# Mutating a nanobody against an actinomycete GRAM domain-containing protein

Target sequence: MPHPHGATHTSAGNLVTDPASGLEKLLAYQPLQALTGLYGKISLGGHIHVTPNELAFIPHSLNATHTELHIPLDHITGLRPHRRLAAALLTVTTQTGHEFNLVSWKRQAIIDAVNQARSTPRS

Starting nanobody, numbered sequentially along the chain: QVQLQESGGGLVQAGGSLRLSCAASGTISSIFAMGWYRQAPGKEREFVATIFDSGSTNYADSVKGRFTISRDNAKNTVYLQMNSLKPEDTAVYYCAVLLIIGGKIRIGDEYWGQGTQVTVSS

Modelled complex:
């Protein structure tokens, strides 16, 4: 699948999500998962993109159990970098009260790209 | 296309309870989230509560411990049980639903109901 054209930032990262399958549930609740700060969750691998219009997460595998996330920049109300034990998180909050957690070591670059894109006139 | 029908609003004394319902109908793929929002006169619309397809919930701080969101997946219906109501809870309450379409969640593509008035008298 083609990636979004005009991306100003692209990096590998993870989306923290709820487990869906029996295997994912087993992985999410293993005792060692508590060391990551993500007990009861899974960490879905993929790429984080910032375009002039959106912040997107595209999972590495686009099968029926893996969903892309697309957040228009004008719907983002917060970008908060923080850590939970081993996990370097960027929490994205939206106008409709949703929170999404990304794992990334490029968190400031993502924040800068979003801020740059929002300061540029566009439709 | 999705249509949302809210019900259960009305006038209630402070300290009382109401239960709001919102039924989704139409062309419904997978529902990622259903939620409640409210708008008081002269204020911007604010988040109240959301329930996700996982069953996880999120609440605004102002309603935690008093309001409970739940859903009936078979009916594509979300409920808001509002207890210990205060005059500050007076607002039009809106239901919203966010779908997964074509393997994608697009924030901002929510479907919204027309709203139901909740009035809490002191």
């Amino acid at each position: 699948m083609p990636h979004p054209h005009g991306a100003t930032h692209t990096s590998a990262g993870n989306l923290v999500t709820d487990p869906a399958s029996g295997l994912e549930k087993l992985l999410a609740y293993q005792p060692l998962q508590a060391l990551t700060g993500l007990y009861g969750k899974i960490s879905l691998g993929g790429h984080i993109h910032v375009t002039p219009n959106e912040l997107a997460f595209i999972p590495h595998s686009l099968n029926a159990t893996h969903t892309e996330l697309h957040i228009p920049l004008d719907h983002i109300t917060g970008l908060r970098p923080h850590r939970r034990l081993a996990a370097a998180l960027l929490t994205v909050t939206t106008q409709t009260g949703h929170e999404f957690n990304l794992v990334s070591w490029k968190r400031q670059a993502i924040i800068d790209a979003v801020n740059q894109a929002r300061s540029t006139p566009r439709s | 296309q999705v249509q949302l029908q809210e019900s259960g609003g009305g006038l209630v004394q402070a300290g009382g309870s109401l239960r709001l319902s919102c039924a989704a109908s139409g062309t419904i793929s997978s529902i990622f989230a259903m939620g409640w929002y409210r708008q008081a006169p002269g204020k911007e619309r604010e988040f109240v509560a959301t329930i996700f397809d996982s069953g996880s919930t999120n609440y605004a701080d102002s309603v935690k411990g008093r309001f409970t969101i739940s859903r009936d997946n078979a009916k594509n219906t979300v409920y808001l049980q509002m207890n210990s109501l205060k005059p500050e809870d007076t607002a039009v309450y809106y239901c919203a639903v966010l779908l997964i379409i074509g393997g994608k969640i697009r924030i901002g593509d929510e479907y919204w109901g027309q709203g139901t008035q909740v009035t809490v008298s002191s």

Every structure and binding outcome here comes from computation rather than experiment.

## CDR1 and the CDR3 strand

The first mutant, F32V in CDR1, leaves predicted affinity essentially unchanged. Binder F32 packs against target F100, whereas the smaller valine finds no steady partner. Binder T50 meanwhile settles against target H98, which may offset the loss. The starting design remains the incumbent.

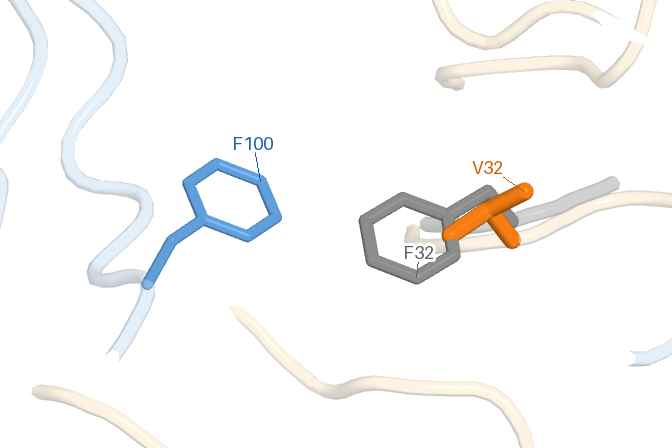
F32V beside target F100, with the old side chain gray, the new one orange and target residues blue. Here and below, any dashes link polar atoms that lie close in one sampled model; the text counts only contacts that most of the models share.

K104G, in CDR3, is predicted to bind more weakly and is dropped. The lysine lies against target E68 and H70, while glycine only grazes T67 and E68. Glycine probably costs both packing and rigidity in a stretch that pairs with a target strand through its backbone.

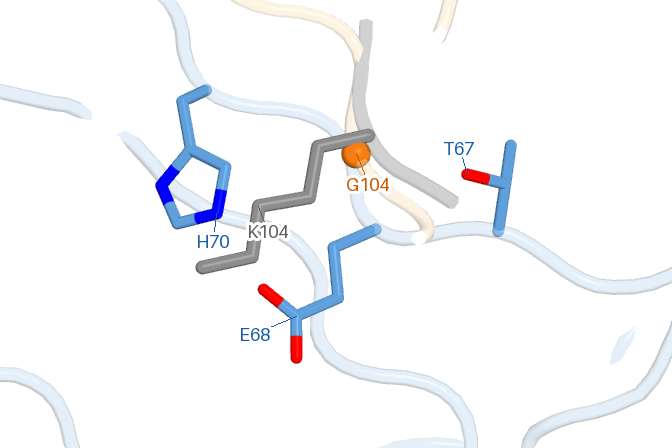
K104G with target T67, E68 and H70.

With E110T, further along CDR3, predicted affinity falls sharply. The incumbent's glutamate hydrogen-bonds to target T96 and packs against it. Threonine may be too short to do the same, but the mutant has no reliable docked model in which to check. E110 stays.

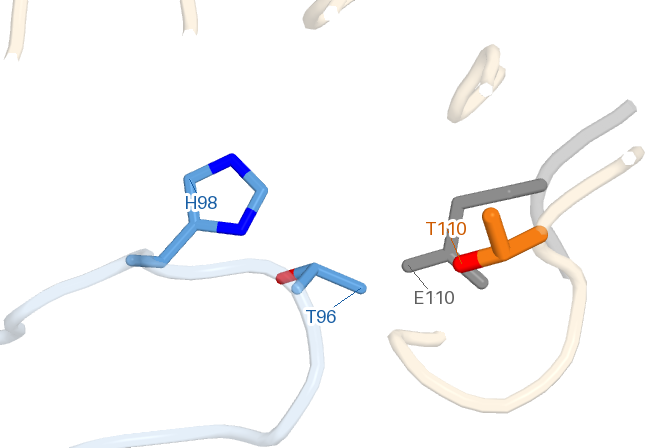
E110T with target T96 and H98.

I100N makes no appreciable difference to predicted binding, so the incumbent stands. Isoleucine and asparagine alike only brush target T67, although binder K104 loses its packing on target H70. This CDR3 side chain seems peripheral enough to accept a polar replacement of similar size.

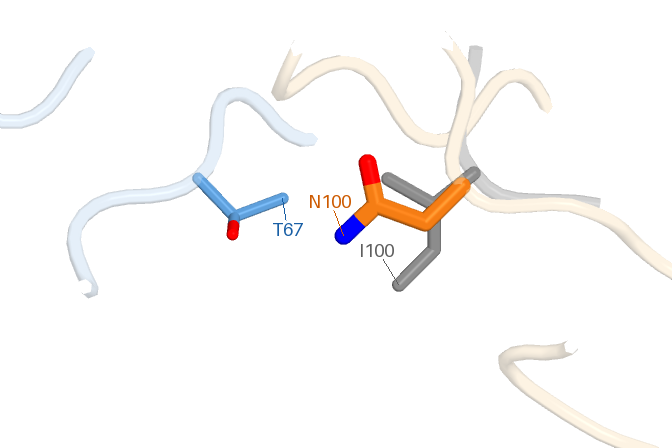
I100N near target T67.

S30P + G103R is predicted to stabilize the complex and becomes the incumbent. Position 30, in CDR1, makes no lasting target contact as either serine or proline. In CDR3, R103 keeps the glycine's backbone hydrogen bond with target E68, and also packs on target L62 and hydrogen-bonds to its backbone. That reach into a neighbouring loop is a plausible source of the gain, but proline could help by stiffening CDR1, and neither mutation is tested alone.

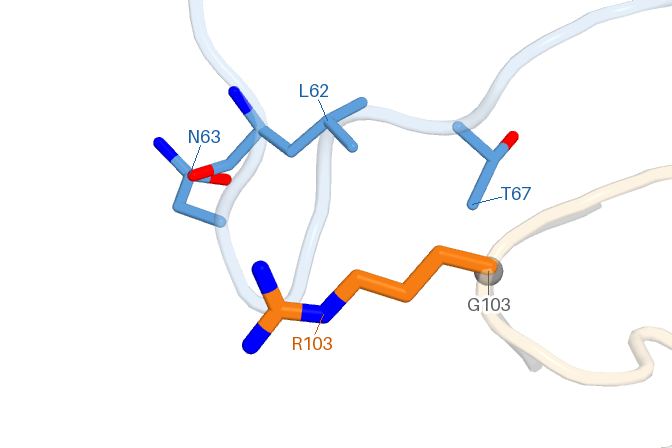
G103R with target L62, N63 and T67.

Predicted affinity falls steeply for I105L + G108N, both in CDR3, and the pair is discarded. Binder I105 packs on target L69 while its backbone pairs with E68 and H70, and binder G108 just reaches the helical target residue H75. The mutant cannot be placed with confidence. Leucine might fit the strand less well, or asparagine might crowd a turn that suits glycine.

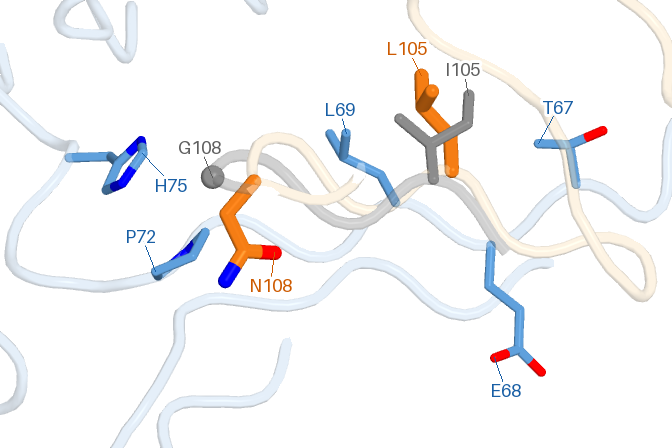
I105L + G108N with target T67, E68, L69, P72 and H75.

## Around target D18 and the strand edge

The CDR2 mutant S54F is predicted to bind more weakly than the incumbent. Serine both packs on target D18 and hydrogen-bonds to it, whereas phenylalanine keeps only the packing. A carboxylate is probably better served by a hydroxyl than by a greasy ring, and S54 is retained.

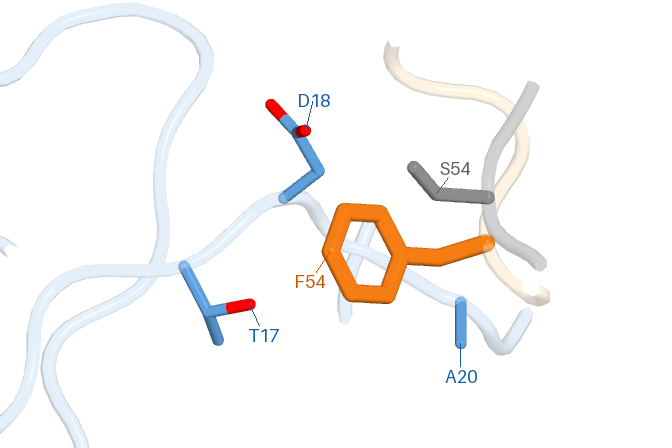
S54F with target T17, D18 and A20.

R103N + I105S is predicted to destabilize the complex severely and is not kept. It removes the arginine that reaches target L62 and the isoleucine that covers target L69, both from residues whose backbones pair with the target strand. Shorter polar side chains could weaken that whole segment, though no trustworthy binding geometry emerges to show which mutation matters.

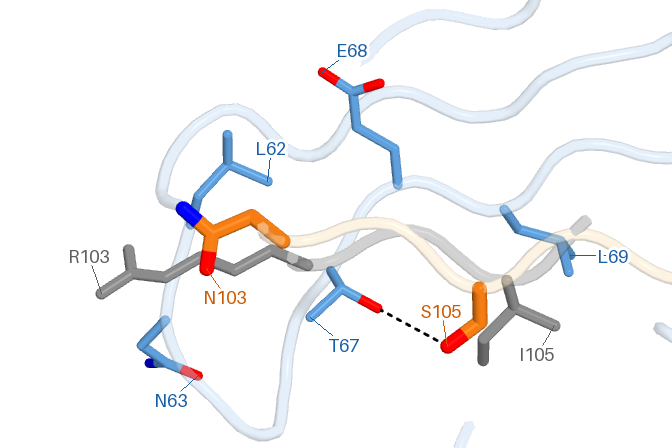
R103N + I105S with target L62, N63, T67, E68 and L69.

S54D + K104R is predicted to bind far more weakly, leaving the incumbent in place. Binder R104 preserves the packing on target E68 and H70 and adds a salt bridge to E68, which looks favourable. Binder D54, however, trades the hydrogen bond to target D18 for a nearby like charge. Binder S56 also loses its bond to D18, while binder F32 picks up target H98. Disruption around D18 is the likelier cause, consistent with S54F, but the arginine's own effect is unknown.

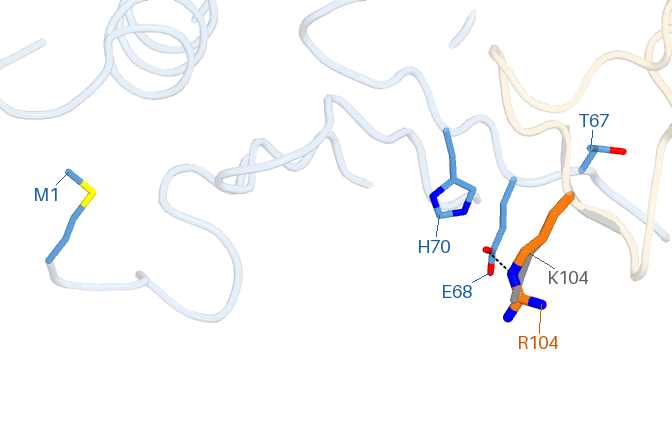
K104R with target M1, T67, E68 and H70.

I100Y + G108D brings another large fall in predicted affinity and is set aside. The original residues make only glancing contact, binder I100 with target T67 and binder G108 with target H75, and the mutant's placement is uncertain. The contacts therefore explain little. Tyrosine may be too bulky, or CDR3 may depend on backbone angles that glycine adopts most easily.

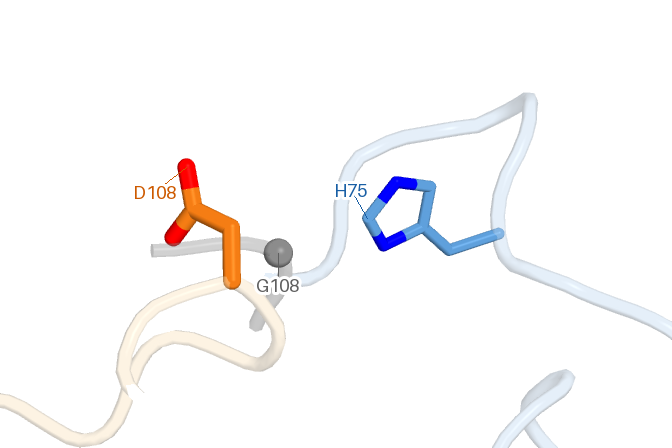
G108D beside target H75.

## CDR1 and CDR2 near target H98 and D18

With A33S in CDR1, predicted affinity rises, and the mutation is carried forward. Alanine scarcely reaches target H98, but serine hydrogen-bonds to it. The added hydroxyl apparently gives the histidine a polar partner at little cost in bulk.

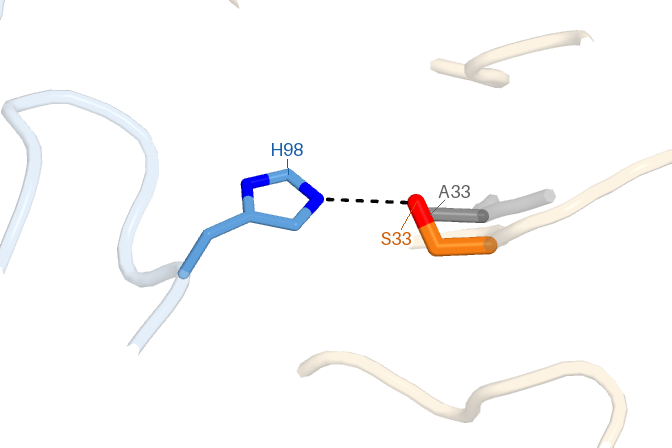
A33S beside target H98.

S56D + G108A is predicted to destabilize the complex, so the incumbent holds. In CDR2, D56 gains a salt bridge to target K41 but replaces serine's hydrogen bond to target D18 with a like-charge approach. In CDR3, A108 packs on target H75 more fully than glycine does. Repulsion from D18, strain at binder position 108, or both may outweigh the new contacts.

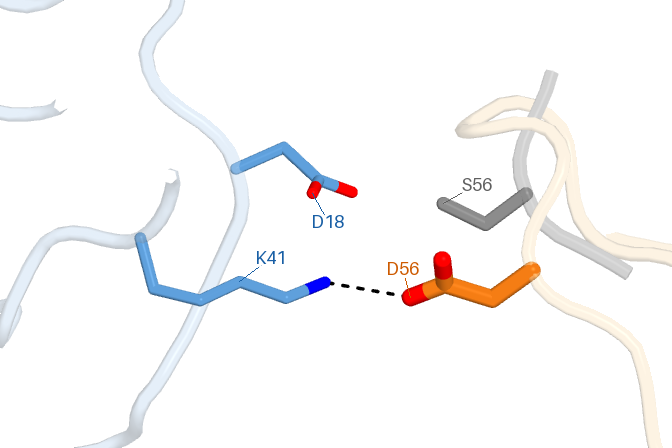
S56D with target D18 and K41.

F52E, in CDR2, is predicted to bind more tightly and takes over as the incumbent. Phenylalanine's packing on target H98 disappears, and the glutamate sits near the like charge of target D18, so the local contacts do not explain the gain. Elsewhere, binder E110 recovers the hydrogen bond to target T96 seen in the starting model. Removing the ring may let the nanobody seat slightly differently.

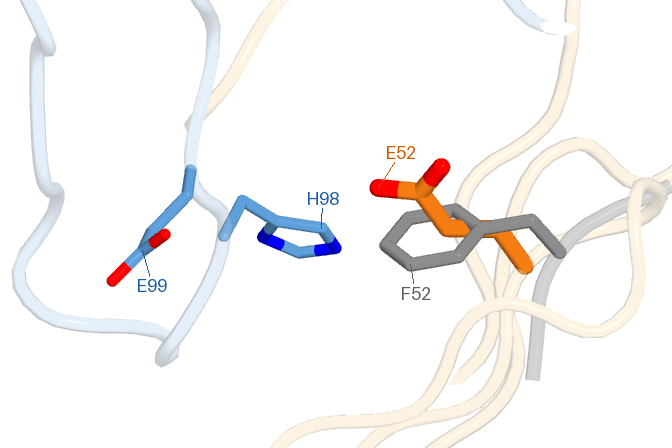
F52E with target H98 and E99.

## CDR2 position 58 and the CDR3 strand

Predicted affinity holds steady with N58K + R103D, which is not adopted. Binder N58 hydrogen-bonds to the backbone of target G97, while lysine instead packs on target E99 and forms a salt bridge with it. Binder R103, which in this incumbent bonds to the backbone of target N63, loses that link as aspartate but keeps its backbone pairing with target E68. A gain and a loss may cancel, or both may be minor.

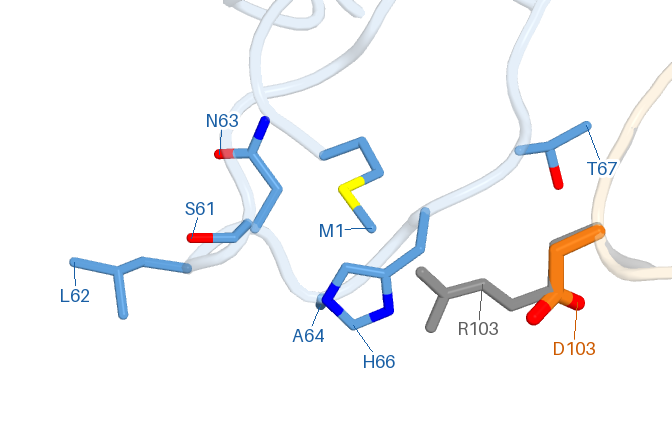
R103D with target M1, S61, L62, N63, A64, H66 and T67.

N58H + I105K is predicted to bind about as tightly as the incumbent, which stays. Binder H58 gives up the bond to target G97 and only skims G97 and E99. Binder K105 keeps the backbone pairing with target E68 and H70, still packs on L69, and hydrogen-bonds to T67. Elsewhere, binder S56 gains a bond to target D18 and binder I100 packs on target T67, while binder I107 leaves target P72. Lysine's aliphatic stem seems able to stand in for isoleucine, so the earlier losses involving position 105 do not show that isoleucine is essential.

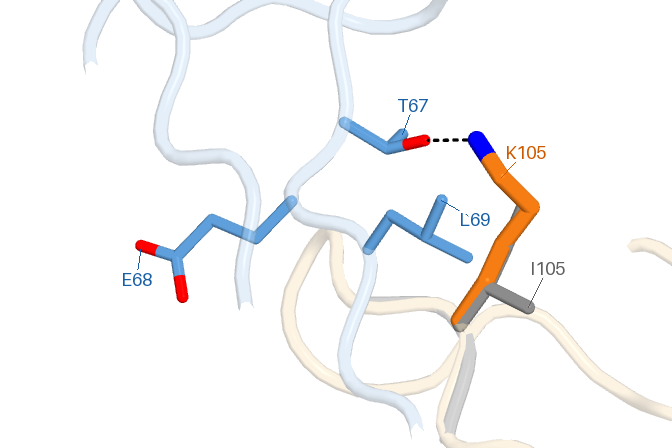
I105K with target T67, E68 and L69.

## What the target asks of a binder

The best design overall carries S30P + A33S + F52E + G103R. It is predicted to bind much more tightly than the starting nanobody, with a confidently modelled interface.

Final sequence: QVQLQESGGGLVQAGGSLRLSCAASGTISPIFSMGWYRQAPGKEREFVATIEDSGSTNYADSVKGRFTISRDNAKNTVYLQMNSLKPEDTAVYYCAVLLIIGRKIRIGDEYWGQGTQVTVSS

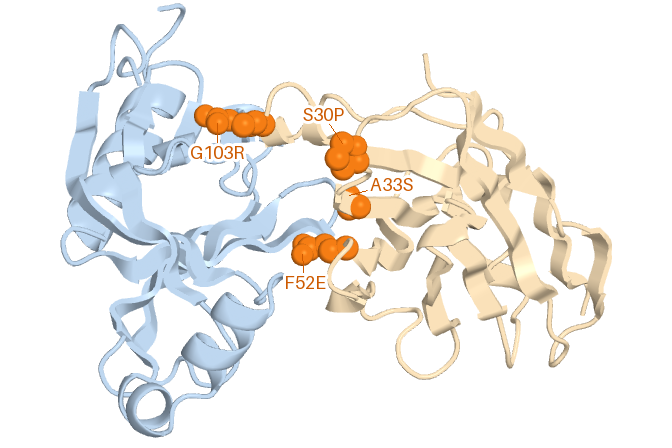
The final complex, with the target pale blue, the binder pale orange and side chains that differ from the start as orange spheres.

The predictions favour a CDR3 whose backbone, at binder positions 103, 105 and 107, pairs with target E68 and H70. Long side chains suit this stretch: R103 reaches the target loop at L62 and N63, though it may be replaceable, K104 covers E68 and H70, and isoleucine or lysine at 105 covers L69. Binder I107, never varied, supplies hydrophobic packing against target I71, P72, H75, T94, H98 and F100.

Around target T96 and G97, the models keep binder E110, supported by N58 and the untested framework aromatics Y37 and F47. Small hydroxyl side chains are favoured at binder 33, facing target H98, and at binder 54, facing target D18. Glutamate is preferred to phenylalanine at binder 52, for unclear reasons.

The predictions argue against glycine at binder 104, threonine at 110 and phenylalanine at 54. Aspartate at 54 or 56 and any replacement of G108 also look risky, although these appear only in double mutants.